Student: What surface of the target does the binder cover?

Tutor: The target is a DNA (cytosine-5-)-methyltransferase from Pseudomonadota. The helical binder lies across strands and loops near its N-terminus, where hydrophobic side chains sit among charged ones. All structures and effects here come from computed predictions, not measurements.

Student: These are the starting sequences.

Target: MATPSQLVLSLFPGIDLLGRGFEAEGISVVRGPDLIYGSDIRDFHVPPGRFDGVIGGSPCPDFSKARRTAPTGNGLEMLEEYRRVVLEARPVWWLLENVAQVPDLVIDGYSHQRIDINASECGLPQNRLRHFQFGHRDGHVITVNRQPRITDVEPCCTASEGADQNRRDWRRFCMLQGLPDALDLPAFTLSAKYRAVGNGVPVPMGRLLAAAILQAVPADSVRLCSCGCGRPVQGKAVLAEAACRKRMQRRRDRPGVTQLVPVTGAESL

Binder: MTKKERKKFRKKYRKEIRKMKREARRMEREGMNPTNMYIELLKLASKFFLKHIGYFTKEELQEMMKLVKEALE

The two are predicted to dock like this:
């Protein structure tokens, strides 16, 4: 029989599409600090024993591919606040959504795992790659049960699309993000509506992550693709699919890293 | 937490739960769709949580969030 419903704290929730995906799997999500309430994460402290998990997508504009100026450091500060809250709350697990360029968020007492998922692997006709980091207090890992990739896809629903004269219809934009209908956001300007939904993790993507987390397993009970995509491998394979070779090469080519994220001999594989 | 602080918080908590139930019924009477009801109830719950972070037990948080989830049916 399933255990009692998990309780999750959401940091930097926005309108919390990620949390909505978790709710679809029966997980209760409490919103943490956000500008909506005038709450600053730097002043937010939560005692241990209240939450099974922590989720969130820290704002990291410093690492955006579209950024043309030097990083301001604000994104790194928010990652440090995320780490602090996890250390204080001591959840069983944590999940961070961020851009691929964000460094590994190492939190003492937790494992570390990266996961890449496209909305087109979640039943949505959208080309939208998202990156996650996951940690578990007992060293467990997750595998995401991705759906077959949809190939006839629309472009990513971006936060800036509302300013574009060729913007998609609002109802279509919401449905591409996995909402059942257009959201009624009467206090929002047109651009604010698109930004709020476009910044979110598509609902089915969050649902798949939540399901995987509910079935987290000891690391030694599953083998994961060496490229770091988070896909399991079968038999004697080292890589889950052909594209994983390119991803593994990109990991090796990152500045300051000459091999796959080793810590001890065991991590080499 | 002292016994007095706990009693004071329980009174505020019960009052807030009643408020959330009244608001849910009002929104339902007004024909608000379930998604917007959920968003509004979540705002109420989150604001109250943030104001009283250290006072909540896990069970109280679960109870409060159950009311929010019920808006989605």

The binder's Met65 rests against the target's Val30. Is tyrosine in place of Met65 harmful or helpful?

Tutor: Very harmful, the predictions suggest. The variant has no reliable placement on the target. A rigid ring may not fit where flexible methionine does.

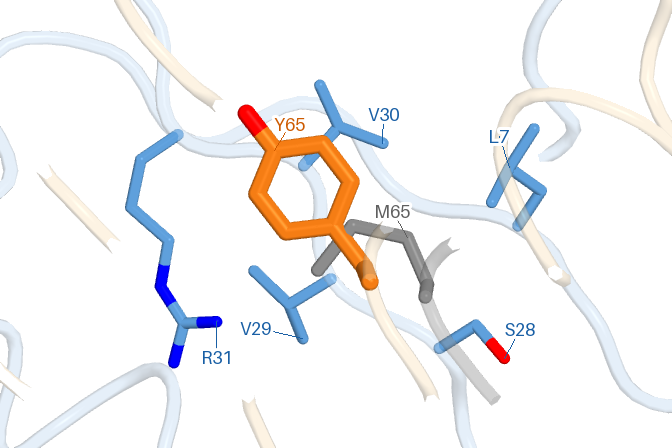
Tyrosine in place of Met65 near target Val30, with the old side chain gray, the new one orange and target residues blue. Only one of the repeated predictions is pictured each time, with dashes for its possible hydrogen bonds; the discussion ignores those that don't recur across predictions.

Student: Ile53, in a binder loop, touches the target's Phe44 and Val46. With serine in place of Ile53, do we lose affinity?

Tutor: No, predicted affinity rises greatly, making this the best design so far. Ser53 keeps Phe44, leaves Val46 and hydrogen-bonds to the backbone of target His45. A small polar residue probably suits that exposed backbone. Elsewhere, binder Tyr38 gains a hydrogen bond to target Glu23, while binder Gln62 loses its bond to target Ser5's backbone.

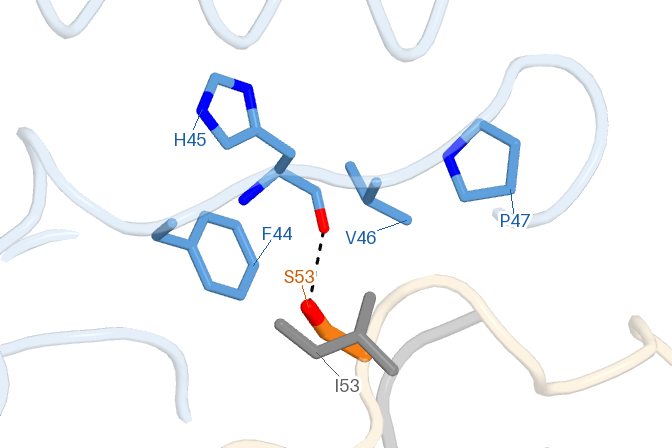
Serine in place of Ile53, with target Phe44, His45, Val46 and Pro47.

Student: In that design, binder Asn33 and Asn36 make no lasting target contact. Do lysine in place of Asn33 and aspartate in place of Asn36 push affinity up or down?

Tutor: Down, in the prediction. Neither new residue makes a lasting contact, so the contacts offer no explanation.

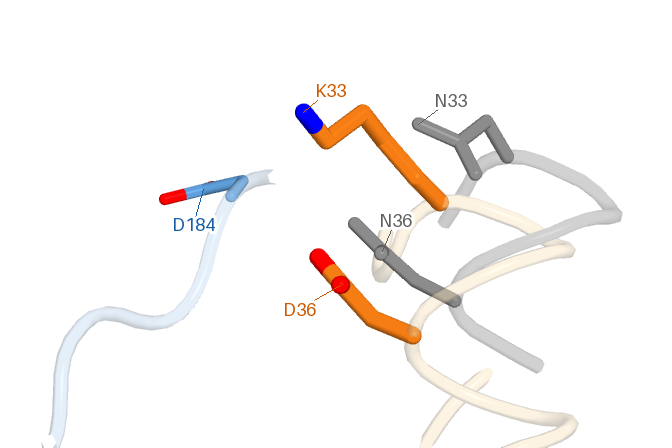
Lysine in place of Asn33 and aspartate in place of Asn36, with target Asp184.

Student: Does aspartate in place of Asn36 alone weaken or strengthen the association?

Tutor: It weakens the modelled association, so the drop doesn't require Lys33. Asp36 still has no steady partner, and although binder Tyr38 now also leans on target Glu23, the cause is unclear.

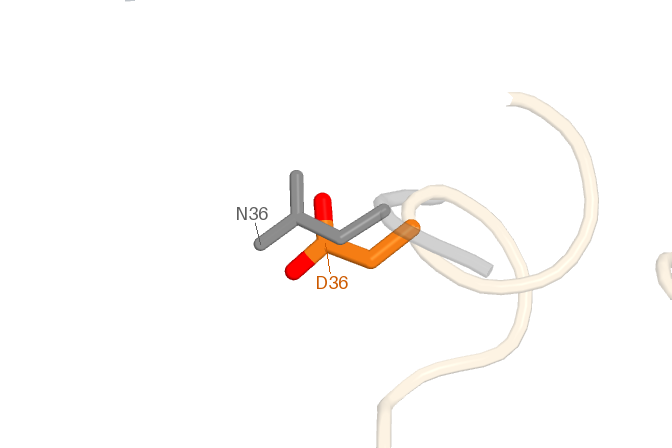
Aspartate in place of Asn36, with no target residue close enough to draw.

Student: Binder Lys58 touches target Leu7 and Arg50 and forms a salt bridge with Asp52. Is tyrosine in place of Lys58 harmful or helpful?

Tutor: Very harmful, as modelled. The binder sits differently, with Tyr58 against target Gly38. Losing the charge pair may remove an anchor for the original arrangement.

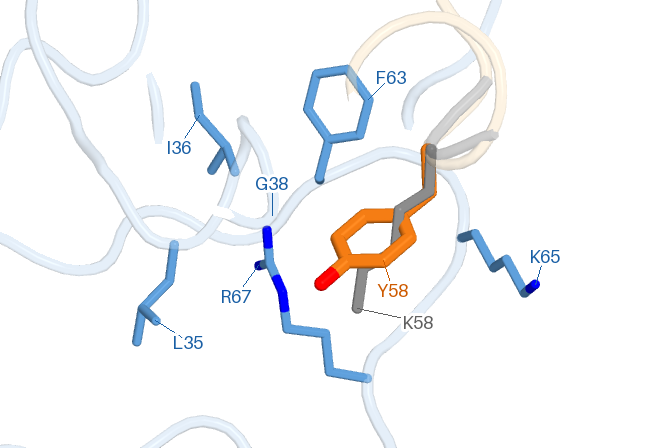
Tyrosine in place of Lys58, with the old binder overlaid on the new pose, near target Leu35, Ile36 and Gly38.

Student: Binder Tyr38 hydrogen-bonds to target Glu23. With asparagine in place of Tyr38, do we lose affinity?

Tutor: Yes, predicted affinity falls sharply, and no dependable pose emerges. Asparagine can donate hydrogen bonds too, but is probably too short to reach Glu23.

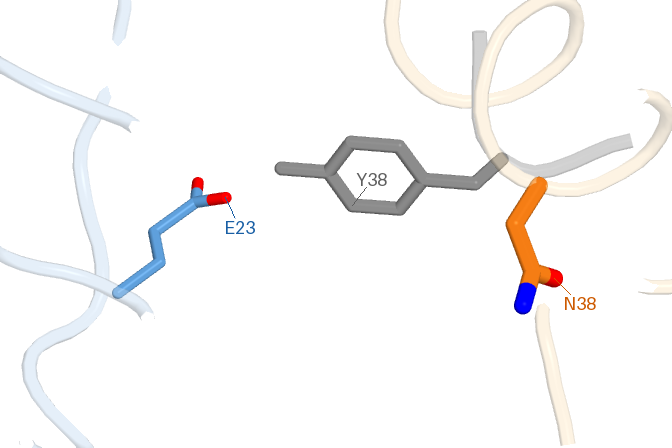
Asparagine in place of Tyr38, overlaid on the earlier pose, with target Glu23.

Student: Binder Phe56 hydrogen-bonds through its backbone to target Arg50. Which way does glutamate in place of Phe56 push affinity?

Tutor: Far down, by prediction, and the binder's position becomes uncertain. An acid beside arginine sounds attractive, and glutamate has the same backbone groups, so the contact doesn't explain this. Perhaps the ring supports the loop's shape.

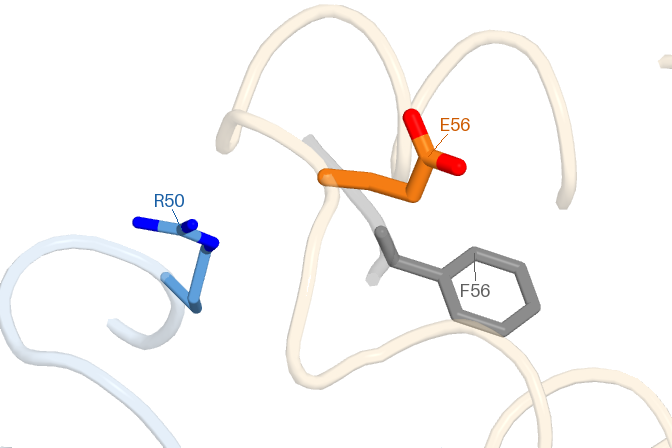
Glutamate in place of Phe56, with target Arg50.

Student: Does the shorter aspartate in place of Phe56 weaken or strengthen the association?

Tutor: It greatly weakens the computed association, again without a trustworthy pose. Neither acid replaces the ring, though we can't separate lost bulk from added charge.

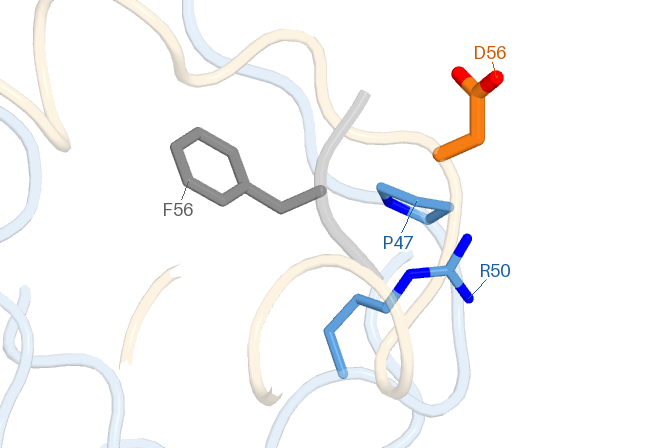
Aspartate in place of Phe56, overlaid on the earlier pose, with target Pro47 and Arg50.

Student: Binder Leu42 lies against target Arg31, and binder Leu50 against Gly32, Pro33 and Phe44. Are arginine in place of Leu42 and phenylalanine in place of Leu50 harmful or helpful?

Tutor: Together, very harmful in the prediction, despite new contacts. Arg42 forms salt bridges with target Asp16 and Glu23 and a hydrogen bond to Val29's backbone, but sits against the like-charged Arg31. Phe50 trades target Gly32 for Ser39. Repulsion or crowding could be responsible, and neither swap can be singled out.

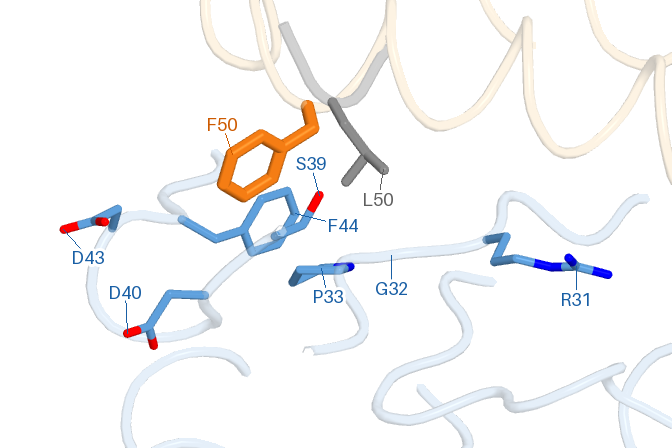
Phenylalanine in place of Leu50, with target Gly32, Pro33, Ser39 and Phe44.

Student: Back at the lysine that pairs with target Asp52, do we lose affinity with asparagine in place of Lys58?

Tutor: Yes, predicted affinity drops steeply, with no settled pose. Both tyrosine and asparagine remove the positive charge, which suggests that the salt bridge matters.

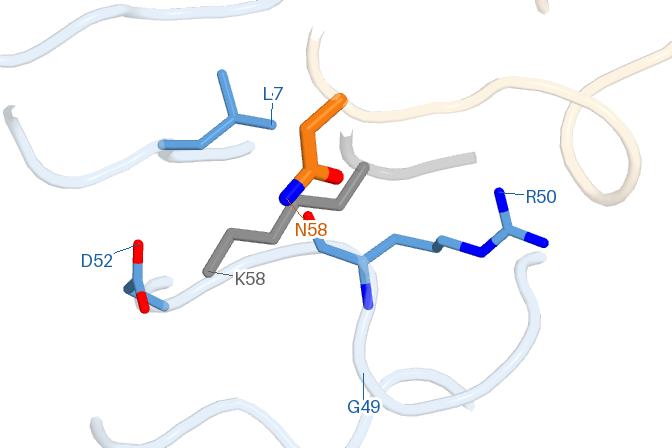
Asparagine in place of Lys58, with target Leu7, Arg50 and Asp52.

Student: Take the leucine beside target Phe44 and the phenylalanine bonded to Arg50. Do glutamate in place of Leu50 and glutamine in place of Phe56 send affinity up or down?

Tutor: Far down, as computed, and the placement is unreliable. Burying an acid against Phe44 could be costly, but so could losing the binder's Phe56 ring.

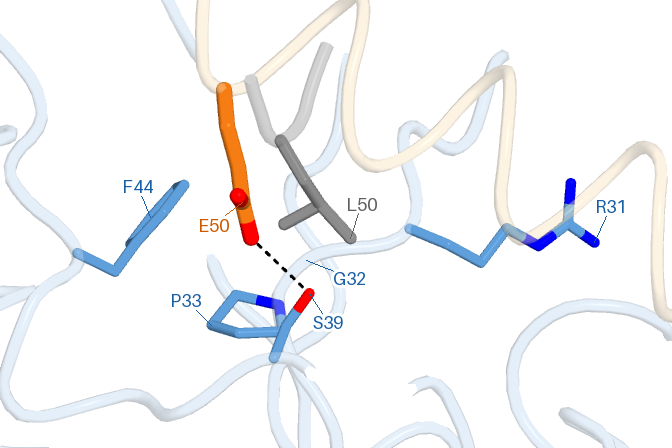
Glutamate in place of Leu50, with target Gly32, Pro33 and Phe44.

Student: Binder Leu42 meets target Arg31, and binder Leu61 meets Leu7 and Phe51. Do glutamate in place of Leu42 and lysine in place of Leu61 weaken or strengthen the association?

Tutor: They greatly weaken it in the prediction, leaving no convincing pose. Glutamate might complement Arg31, whereas lysine would bring charge into a hydrophobic patch, but their effects can't be separated.

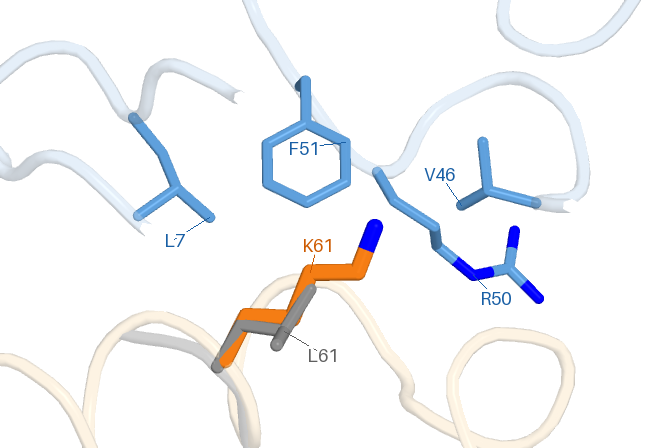
Lysine in place of Leu61, overlaid on the earlier pose, with target Leu7, Val46, Arg50 and Phe51.

Student: Neither Asn36 nor Ile39 of the binder steadily touches the target. Are aspartate in place of Asn36 and glutamine in place of Ile39 harmful or helpful?

Tutor: Helpful, the predictions say, and both join Ser53 in the best design so far. Gln39 hydrogen-bonds to target Arg31, Asp36 still lacks a partner, and binder Tyr38 again leans on Glu23. Since Asp36 alone is unfavorable, the gain probably comes from glutamine, whose amide can accept a hydrogen bond from arginine as isoleucine cannot.

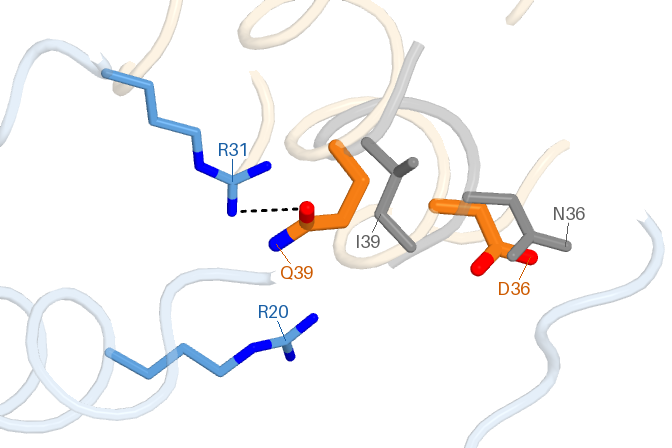
Glutamine in place of Ile39 and aspartate in place of Asn36, with target Arg20 and Arg31.

Student: In this design, binder Asn33 has no steady contact and Met65 still touches target Val30. With lysine in place of Asn33 and glutamine in place of Met65, do we lose affinity?

Tutor: Yes, predicted affinity falls. Gln65 keeps Val30, reaches target Ser28 and hydrogen-bonds to Val29's backbone, while Lys33 finds no partner. The new bond may not repay the loss of hydrophobic character, though Lys33 could also contribute.

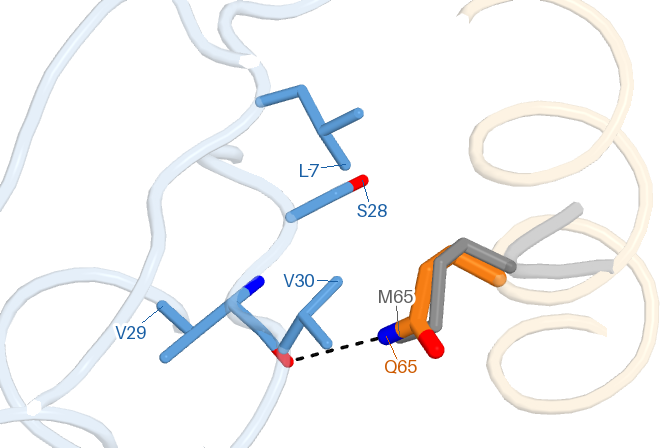
Glutamine in place of Met65, with target Leu7, Ser28, Val29 and Val30.

Student: Binder Leu50 still covers target Gly32, Pro33 and Phe44. Does valine in place of Leu50 push affinity up or down?

Tutor: Neither direction, the prediction suggests, so leucine stays. Valine loses Pro33 but keeps Gly32 and Phe44, apparently enough hydrophobic contact here.

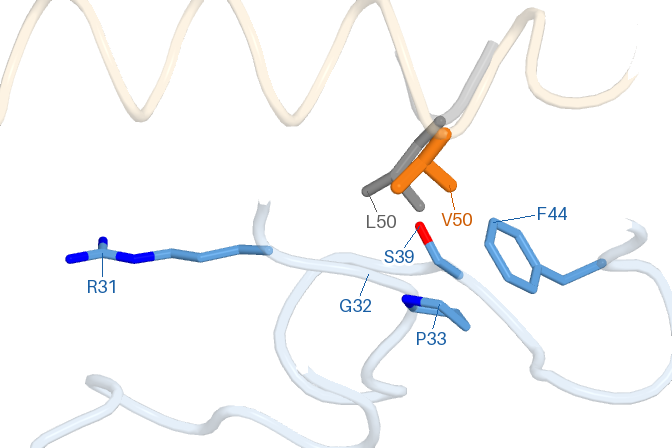
Valine in place of Leu50, with target Gly32, Pro33 and Phe44.

Student: Which design is best overall?

Tutor: The one with serine in place of Ile53, aspartate in place of Asn36 and glutamine in place of Ile39. Its predicted binding is far better than the starting design's, and its interface is confidently modelled.

Final binder: MTKKERKKFRKKYRKEIRKMKREARRMEREGMNPTDMYQELLKLASKFFLKHSGYFTKEELQEMMKLVKEALE

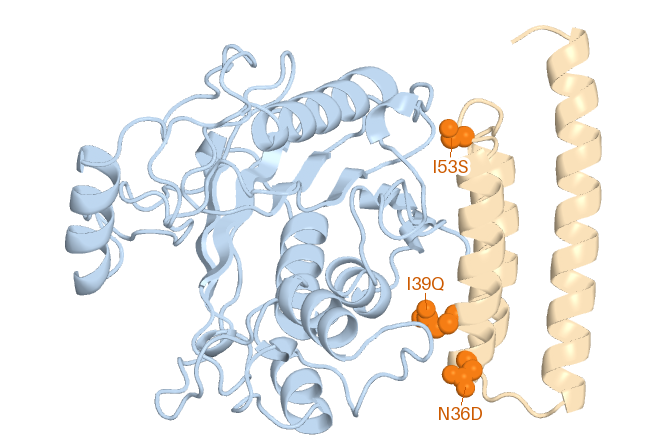
The final complex, with the target pale blue, the binder pale orange and the changed side chains as orange spheres.

Student: What does this target want from a binder?

Tutor: The predictions favor a hydrophobic center. Binder Phe49, never varied, covers target Leu9, Val30, Phe44 and Phe51. Around it are leucine or valine at 50 against Phe44, Leu61 against Leu7 and Phe51, flexible Met65 against Val30, and Leu42 against Arg31.

They also favor well-placed polar partners: small Ser53 for the target's His45 backbone, Gln39 for Arg31, long Tyr38 for Glu23 and positive Lys58 for Asp52. Phe56 is worth keeping, although its bond to Arg50 uses only the backbone.

They disfavor tyrosine at 65, acids at 56, asparagine at 38, neutral replacements at 58 and aspartate at 36 on its own. Charges at 42, 50 or 61 also look risky, though that evidence comes only from paired swaps.